The target is a response regulator transcription factor from the Terrabacteria group, possibly a single domain of it.

Target sequence: MTVESPVVTEPHIRLLIVDDHPAVRKGLTSLLNNEPDMEVIAAVGSGEEAVAAARTTTPDVVLMDVSMPGMGGIEATRQLASAHPGLRVVMLTSFGGHKRLHTALENGAVGYLVKDATPQEILRTLRYVARF

Starting binder sequence: SEMTREALREQLKAYKKYGDKMSKEIREVLEFMIKQTEEYLKRGRKVKVFIFKHKDGTFAFAMLLPPN

Here is the predicted structure of the unmutated complex.
Amino acid sequence: MTVESPVVTEPHIRLLIVDDHPAVRKGLTSLLNNEPDMEVIAAVGSGEEAVAAARTTTPDVVLMDVSMPGMGGIEATRQLASAHPGLRVVMLTSFGGHKRLHTALENGAVGYLVKDATPQEILRTLRYVARF
Amino acid sequence: SEMTREALREQLKAYKKYGDKMSKEIREVLEFMIKQTEEYLKRGRKVKVFIFKHKDGTFAFAMLLPPN
Repeated sequence: MTVESPVVTEPHIRLLIVDDHPAVRKGLTSLLNNEPDMEVIAAVGSGEEAVAAARTTTPDVVLMDVSMPGMGGIEATRQLASAHPGLRVVMLTSFGGHKRLHTALENGAVGYLVKDATPQEILRTLRYVARF
Repeated sequence: SEMTREALREQLKAYKKYGDKMSKEIREVLEFMIKQTEEYLKRGRKVKVFIFKHKDGTFAFAMLLPPN
């Protein structure tokens, strides 16, 4: 078994994944944990769970689904940004969800990414955001 | 590299010339991103946009607000 450690010159990116679809959480966790510079420290199914997880973990970047029942992604973003200065929240959206993105940005999201993005596009975006 | 407001408008112009290569929903996202980019630039913010074109004619997008 060979595990390739991140190169010392690259930051290690600690990720919190928030999406109410178990298959999306599993797929993103597998993708991101396969990268030497990334670690998924938690993957949760709701905005409420995201707020709770951030209290007990130290994520650098959150991938936040916009469309979730309950609190939802925008309110979760507002609470995370308020409680955790420097935490970078990137919204995940479908094309039909783009109208809520202005509100997310005004509530502390550092950006958004369309869910139809390929694995390589997701990785590129997260690496860019991690350097903020 | 960062995409300027002009580069986003060039992408929208190219789409309109071809008409049916971009769905109405994708075009609405581009127009929204142009407006958002202009608004944040006017407020003194940096904006980074990724536009990802796929072989099958679909698109993915990211809009990001780097710190000053």

All structures and binding effects here are computed, not measured.

## Binder positions 36 and 63

The variant that swaps glutamine 36 to threonine and methionine 63 to glycine is predicted to associate more readily than the starting binder. In helix 2, Gln36 rests against target His102, which Thr36 only grazes. In strand 2, Gly63 gives up methionine's packing on target Leu105 and Tyr112 but keeps the backbone hydrogen bond to Tyr112.

Binder Phe32 and Met33 now reach Tyr112, and binder Glu39 hydrogen-bonds to His102. Smaller side chains may let the helix settle closer, though neither swap can be credited alone. Both enter the parent sequence, the best design so far, on which each new variant is built.

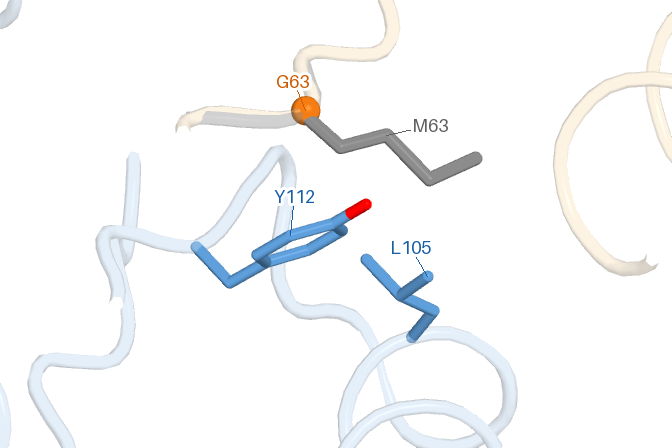
Methionine 63 to glycine beside target Leu105 and Tyr112, with the old side chain gray, the new one orange and target residues blue. Here and below, any dashes link polar atoms that lie close in one sampled model; the text counts only contacts that most of the models share.

## Binder position 11

With glutamine 11 to leucine, the binder is expected to bind far more avidly. Neither residue, in helix 1, makes steady contact with the target, and new packing between binder Leu65 and target Val110 hardly explains so large a gain. Leucine may stabilize the binder's own fold. The swap is carried forward.

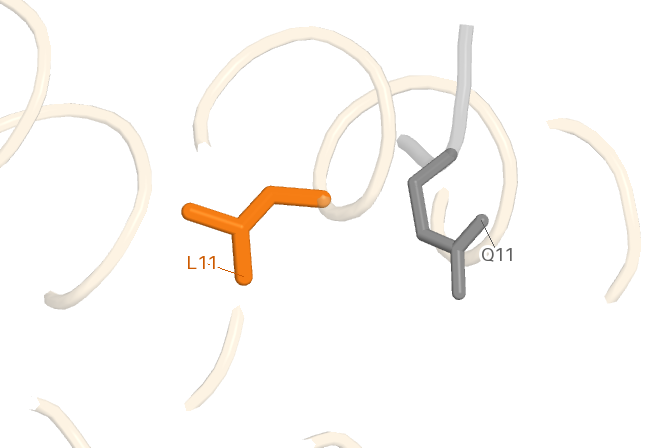
Glutamine 11 to leucine, with no target residue close enough to draw.

## Binder position 61

If you change phenylalanine 61 to arginine, predicted binding falls sharply. Phe61, in strand 2, packs against target Phe95 and shares a backbone hydrogen bond with target Val114. With arginine, no reliable bound arrangement emerges, probably because a charged group suits this nonpolar site poorly. Phe61 stays.

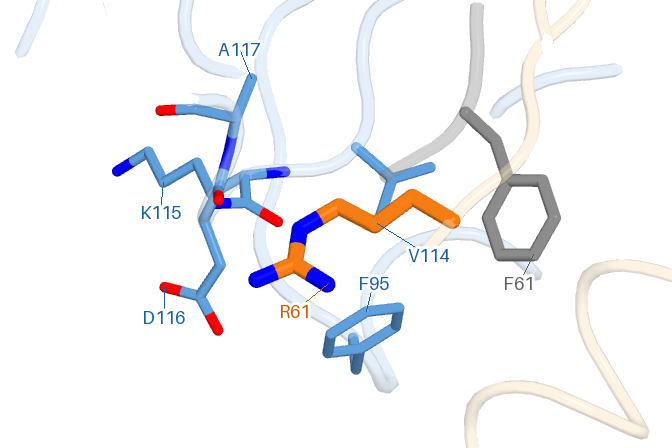
Phenylalanine 61 to arginine, laid onto the parent's pose, near target Phe95, Val114 and Asp116.

## Binder position 25

If the binder undergoes the swap of glutamate 25 to valine, its complex is expected to form about as readily. Glu25, in helix 2, merely brushes target Phe95, whereas valine packs against it. Binder Phe59 and Ala60 also gain contact with target Asp116. These additions bring no clear benefit, and the parent is kept.

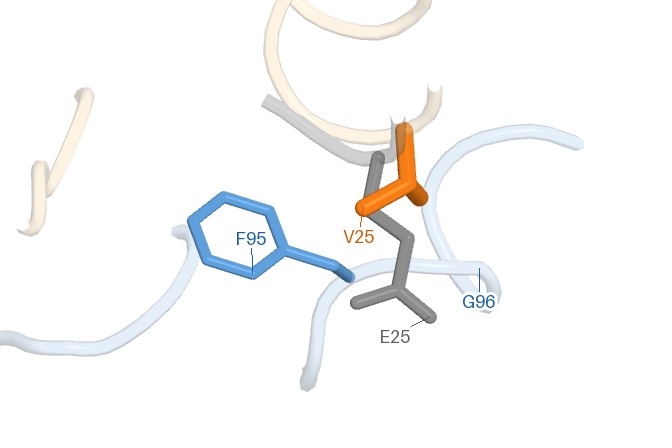
Glutamate 25 to valine near target Phe95 and Gly96.

## Binder positions 52 and 60

The variant combining phenylalanine 52 to alanine with alanine 60 to isoleucine is predicted to associate about as readily as the parent. Strand 1 loses the packing of Phe52 on target Glu121 and Arg124. In strand 2, Ile60 extends alanine's contact with target Ala117 to Val114 and Glu121. Loss and gain may cancel, although the binder also docks differently. Neither swap is retained.

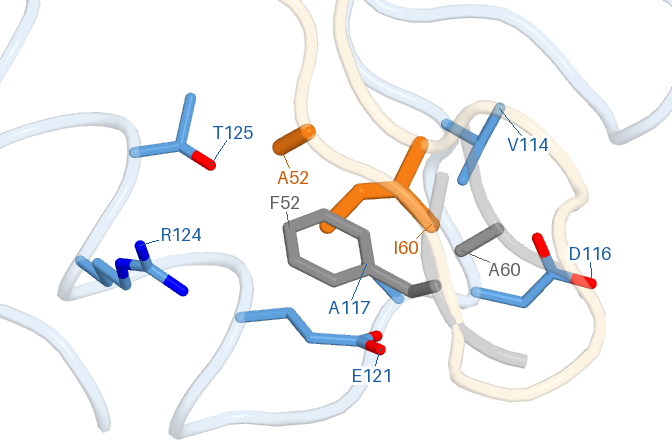
Phenylalanine 52 to alanine and alanine 60 to isoleucine near target Val114, Ala117, Glu121 and Arg124.

## Binder position 29

With valine 29 to lysine, the binder is predicted to bind less avidly. Val29, in helix 2, sits against target Phe95, His98 and Val114. Lysine loses Val114 and brings a charge into largely nonpolar surroundings, a likely cost. The swap is discarded.

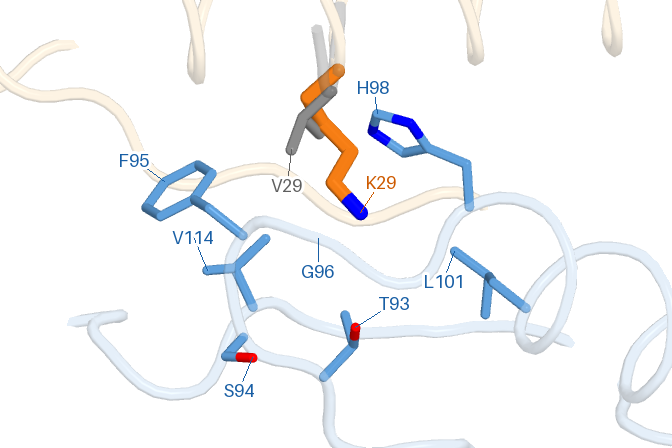
Valine 29 to lysine near target Phe95, His98 and Val114.

## Binder positions 32 and 66

If you change phenylalanine 32 to serine and proline 66 to methionine, computed binding goes down. Phe32 spreads across target His98, Leu101, His102 and Tyr112, while serine only skims His98. In the terminal loop, Met66 adds target Tyr128 to proline's contact with Phe132. Losing the aromatic ring is a plausible cause, but the swaps are not separated, and both are dropped.

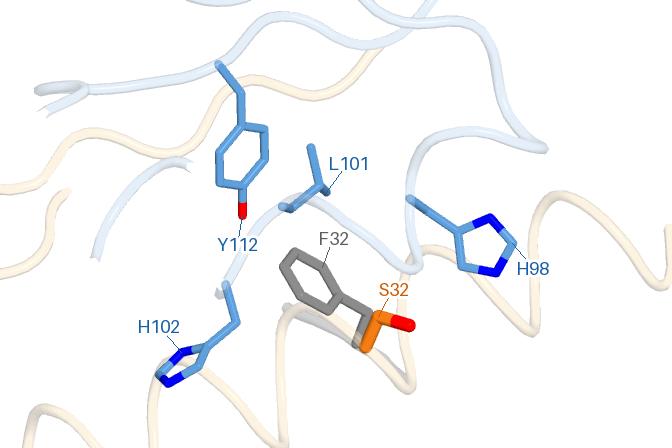
Phenylalanine 32 to serine near target His98, Leu101, His102 and Tyr112.

## Binder position 65

If the binder undergoes the swap of leucine 65 to proline, its complex is expected to form far less readily. Leu65, just beyond strand 2, packs on target Leu105 and Val110 and forms a backbone hydrogen bond with Val110. The variant finds no convincing pose. Proline lacks an amide hydrogen and constrains the backbone, either of which could disrupt that pairing. Leucine remains.

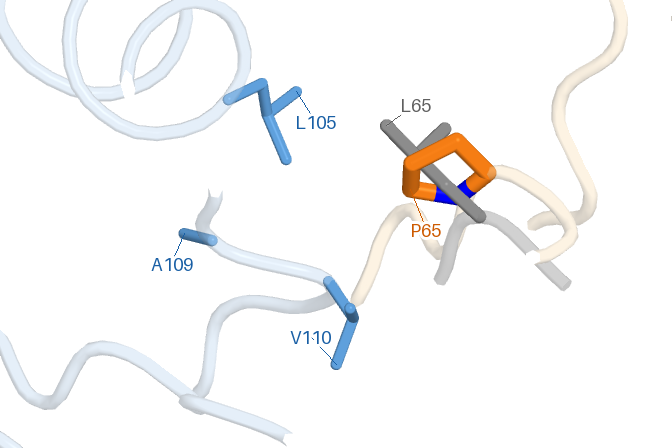
Leucine 65 to proline near target Leu105, Ala109 and Val110.

## Binder position 65 again

The leucine 65 to tryptophan variant is predicted to associate far less readily than the parent. Tryptophan reaches target Arg88, Tyr128, Val129 and Phe132, but abandons Leu105 and the backbone bond to Val110. The binder shifts, and its Ile26 and Val29 lose target Phe95. The ring seems too bulky for leucine's site, and its new contacts do not compensate. The parent stands.

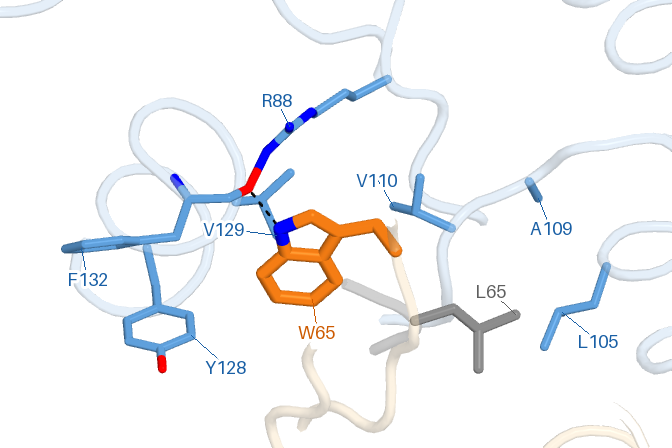
Leucine 65 to tryptophan near target Arg88, Leu105, Val110, Tyr128 and Phe132.

## Binder position 40

With tyrosine 40 to phenylalanine, the binder is expected to bind much as before. Either ring, projecting from helix 2, lies against target Leu105. Removing the hydroxyl forfeits a hydrogen bond to target Glu106, which apparently adds little, perhaps because water can replace it. Tyr40 is kept.

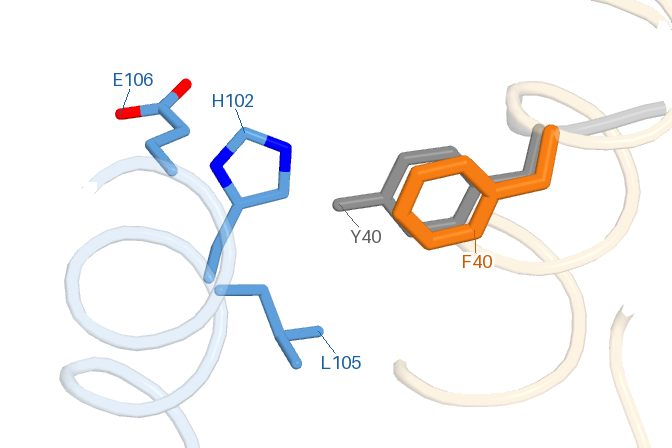
Tyrosine 40 to phenylalanine near target His102, Leu105 and Glu106.

## Binder position 39

If you change glutamate 39 to histidine, predicted binding stays roughly level. Glu39, in helix 2, hydrogen-bonds to target His102 but lies near the like charge of target Glu106. Histidine removes both interactions, and binder Arg43 loses its salt bridge to Glu106. Relieved repulsion may offset the lost bonds. The swap is not adopted.

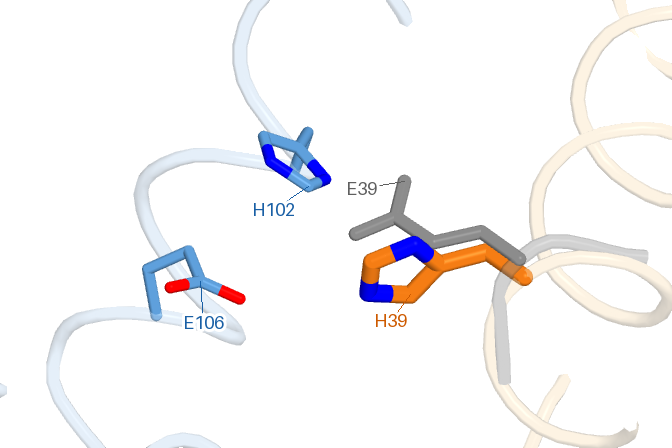
Glutamate 39 to histidine near target His102 and Glu106.

## Binder position 62

If the binder undergoes the swap of alanine 62 to threonine, its complex is expected to form less readily. Ala62, in strand 2, lightly touches target Tyr112, Leu113 and Thr125. Threonine presses on Leu113 and Thr125, while binder Leu64 loses Thr125. A branched, polar side chain may crowd this close approach. Alanine stays.

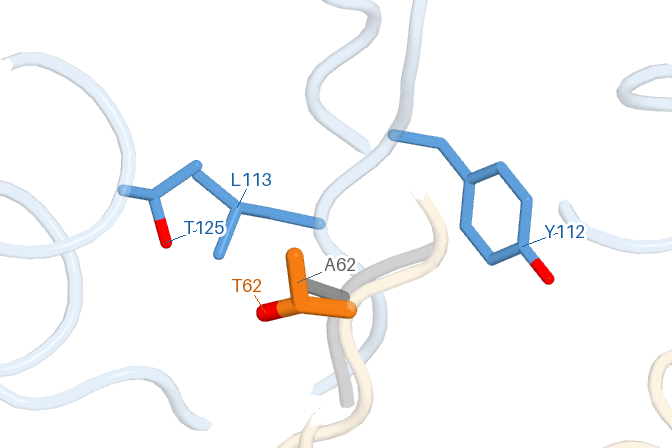
Alanine 62 to threonine near target Tyr112, Leu113 and Thr125.

## Binder position 29 again

The valine 29 to phenylalanine variant is predicted to associate more readily than the parent. The ring keeps valine's contacts with target Phe95, His98 and Val114 and extends to Thr93, Leu101 and Tyr112. Taken with the lysine variant, this suggests a nonpolar pocket that valine underfills. Phe29 joins the parent sequence.

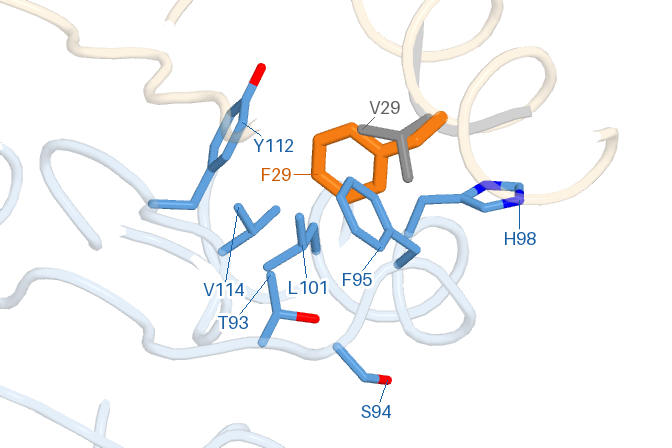
Valine 29 to phenylalanine among target Thr93, Phe95, His98, Leu101, Tyr112 and Val114.

## Binder positions 43 and 64

With arginine 43 to lysine and leucine 64 to phenylalanine, the binder is expected to bind about as avidly. Lys43, in helix 2, does not maintain arginine's salt bridge to target Glu106. Phe64, in strand 2, keeps leucine's packing on target Thr125, Tyr128 and Val129 and adds Val90, Gly111 and Phe132. The effects could be opposed or simply small. Neither swap is kept.

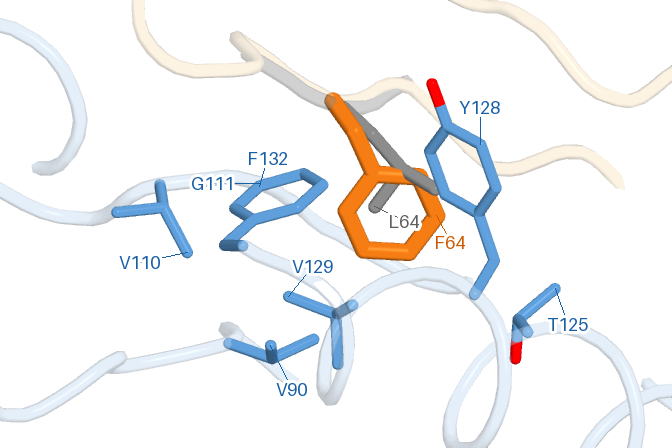
Leucine 64 to phenylalanine near target Val90, Thr125, Tyr128, Val129 and Phe132.

## Binder position 26

If you change isoleucine 26 to lysine, computed binding holds about steady. Both residues lean on target Phe95 from helix 2. Lysine's hydrocarbon stem can presumably supply that contact while its charge stays in water. The parent retains isoleucine.

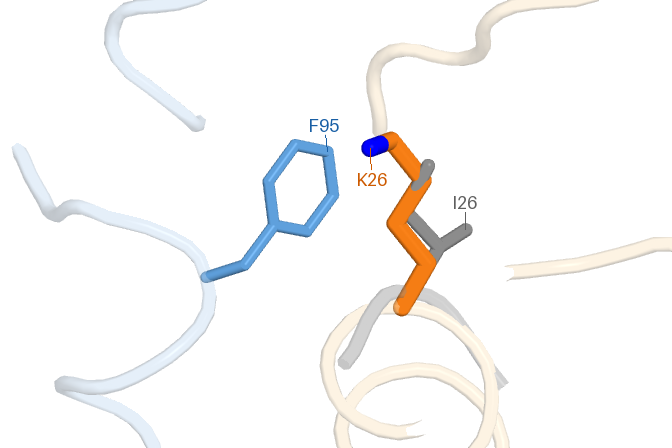
Isoleucine 26 to lysine beside target Phe95.

## Binder position 64

If the binder undergoes leucine 64 to phenylalanine alone, its complex is expected to form about as readily. The ring again adds target Val90, Gly111 and Phe132, while binder Leu65 loses its packing on Val110. Since the outcome is similar with either residue at binder position 43, the Arg43 salt bridge probably contributes little. Leu64 stays.

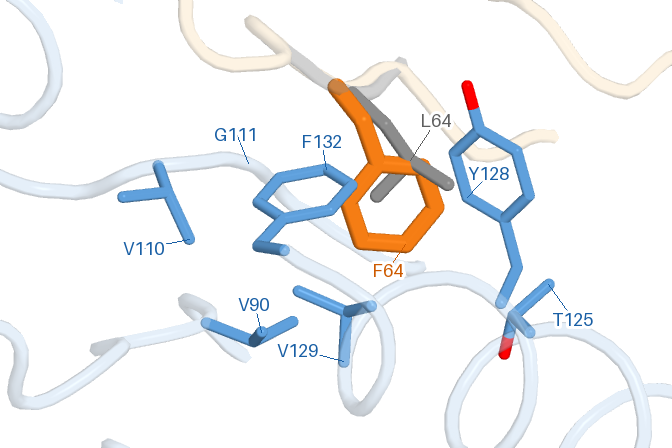
Leucine 64 to phenylalanine near target Val90, Val110, Gly111 and Phe132.

## Binder position 65 revisited

The leucine 65 to methionine variant is predicted to associate about as readily as the parent. Methionine preserves the packing on target Leu105 and Val110 and the backbone bond to Val110. Unlike proline or tryptophan, a flexible side chain of about leucine's size appears to fit. The parent is unchanged.

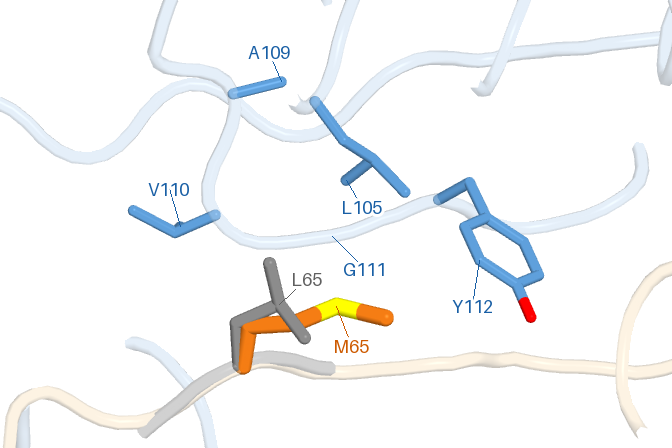
Leucine 65 to methionine near target Leu105, Val110 and Tyr112.

## Binder position 48

With lysine 48 to tyrosine, the binder is expected to bind much as before. Both side chains lie against target Tyr128 from strand 1, and the ring seems to offer no more than lysine's stem. The swap is left out.

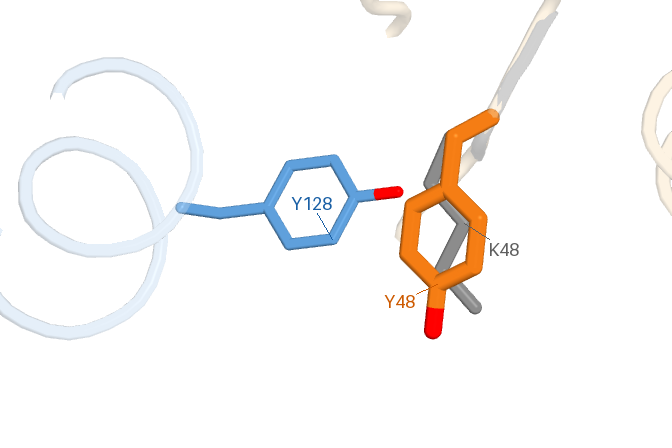
Lysine 48 to tyrosine beside target Tyr128.

## The resulting binder

The best design carries glutamine 11 to leucine, valine 29 to phenylalanine, glutamine 36 to threonine and methionine 63 to glycine. It is predicted to bind far better than the starting binder, through a confidently modelled interface.

Final binder sequence: SEMTREALRELLKAYKKYGDKMSKEIREFLEFMIKTTEEYLKRGRKVKVFIFKHKDGTFAFAGLLPPN

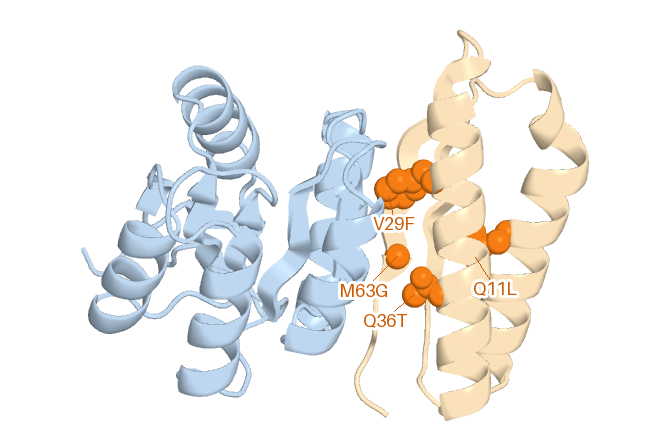
The final complex, with the target pale blue, the binder pale orange and the changed side chains as orange spheres.

The predictions favor a binder that pairs its backbone at positions 61, 63 and 65 with target Val114, Tyr112 and Val110. Along this stretch they favor phenylalanine at 61, alanine at 62, leucine or phenylalanine at 64, and leucine or methionine at 65. Glycine at 63 is favored together with threonine at 36.

From helix 2, the modelled interface calls for aromatic bulk at 29 and probably 32, covering the target patch around His98, Leu101 and Tyr112. Leucine at 11 helps, apparently indirectly. Binder positions 25, 26 and 48 tolerate the swaps tried, and individual polar bonds to target Glu106 seem dispensable.

The predictions argue against a positive charge at binder positions 29 or 61, threonine at 62, and proline or tryptophan at 65. Added contacts are a poor bargain when they displace the backbone pairing.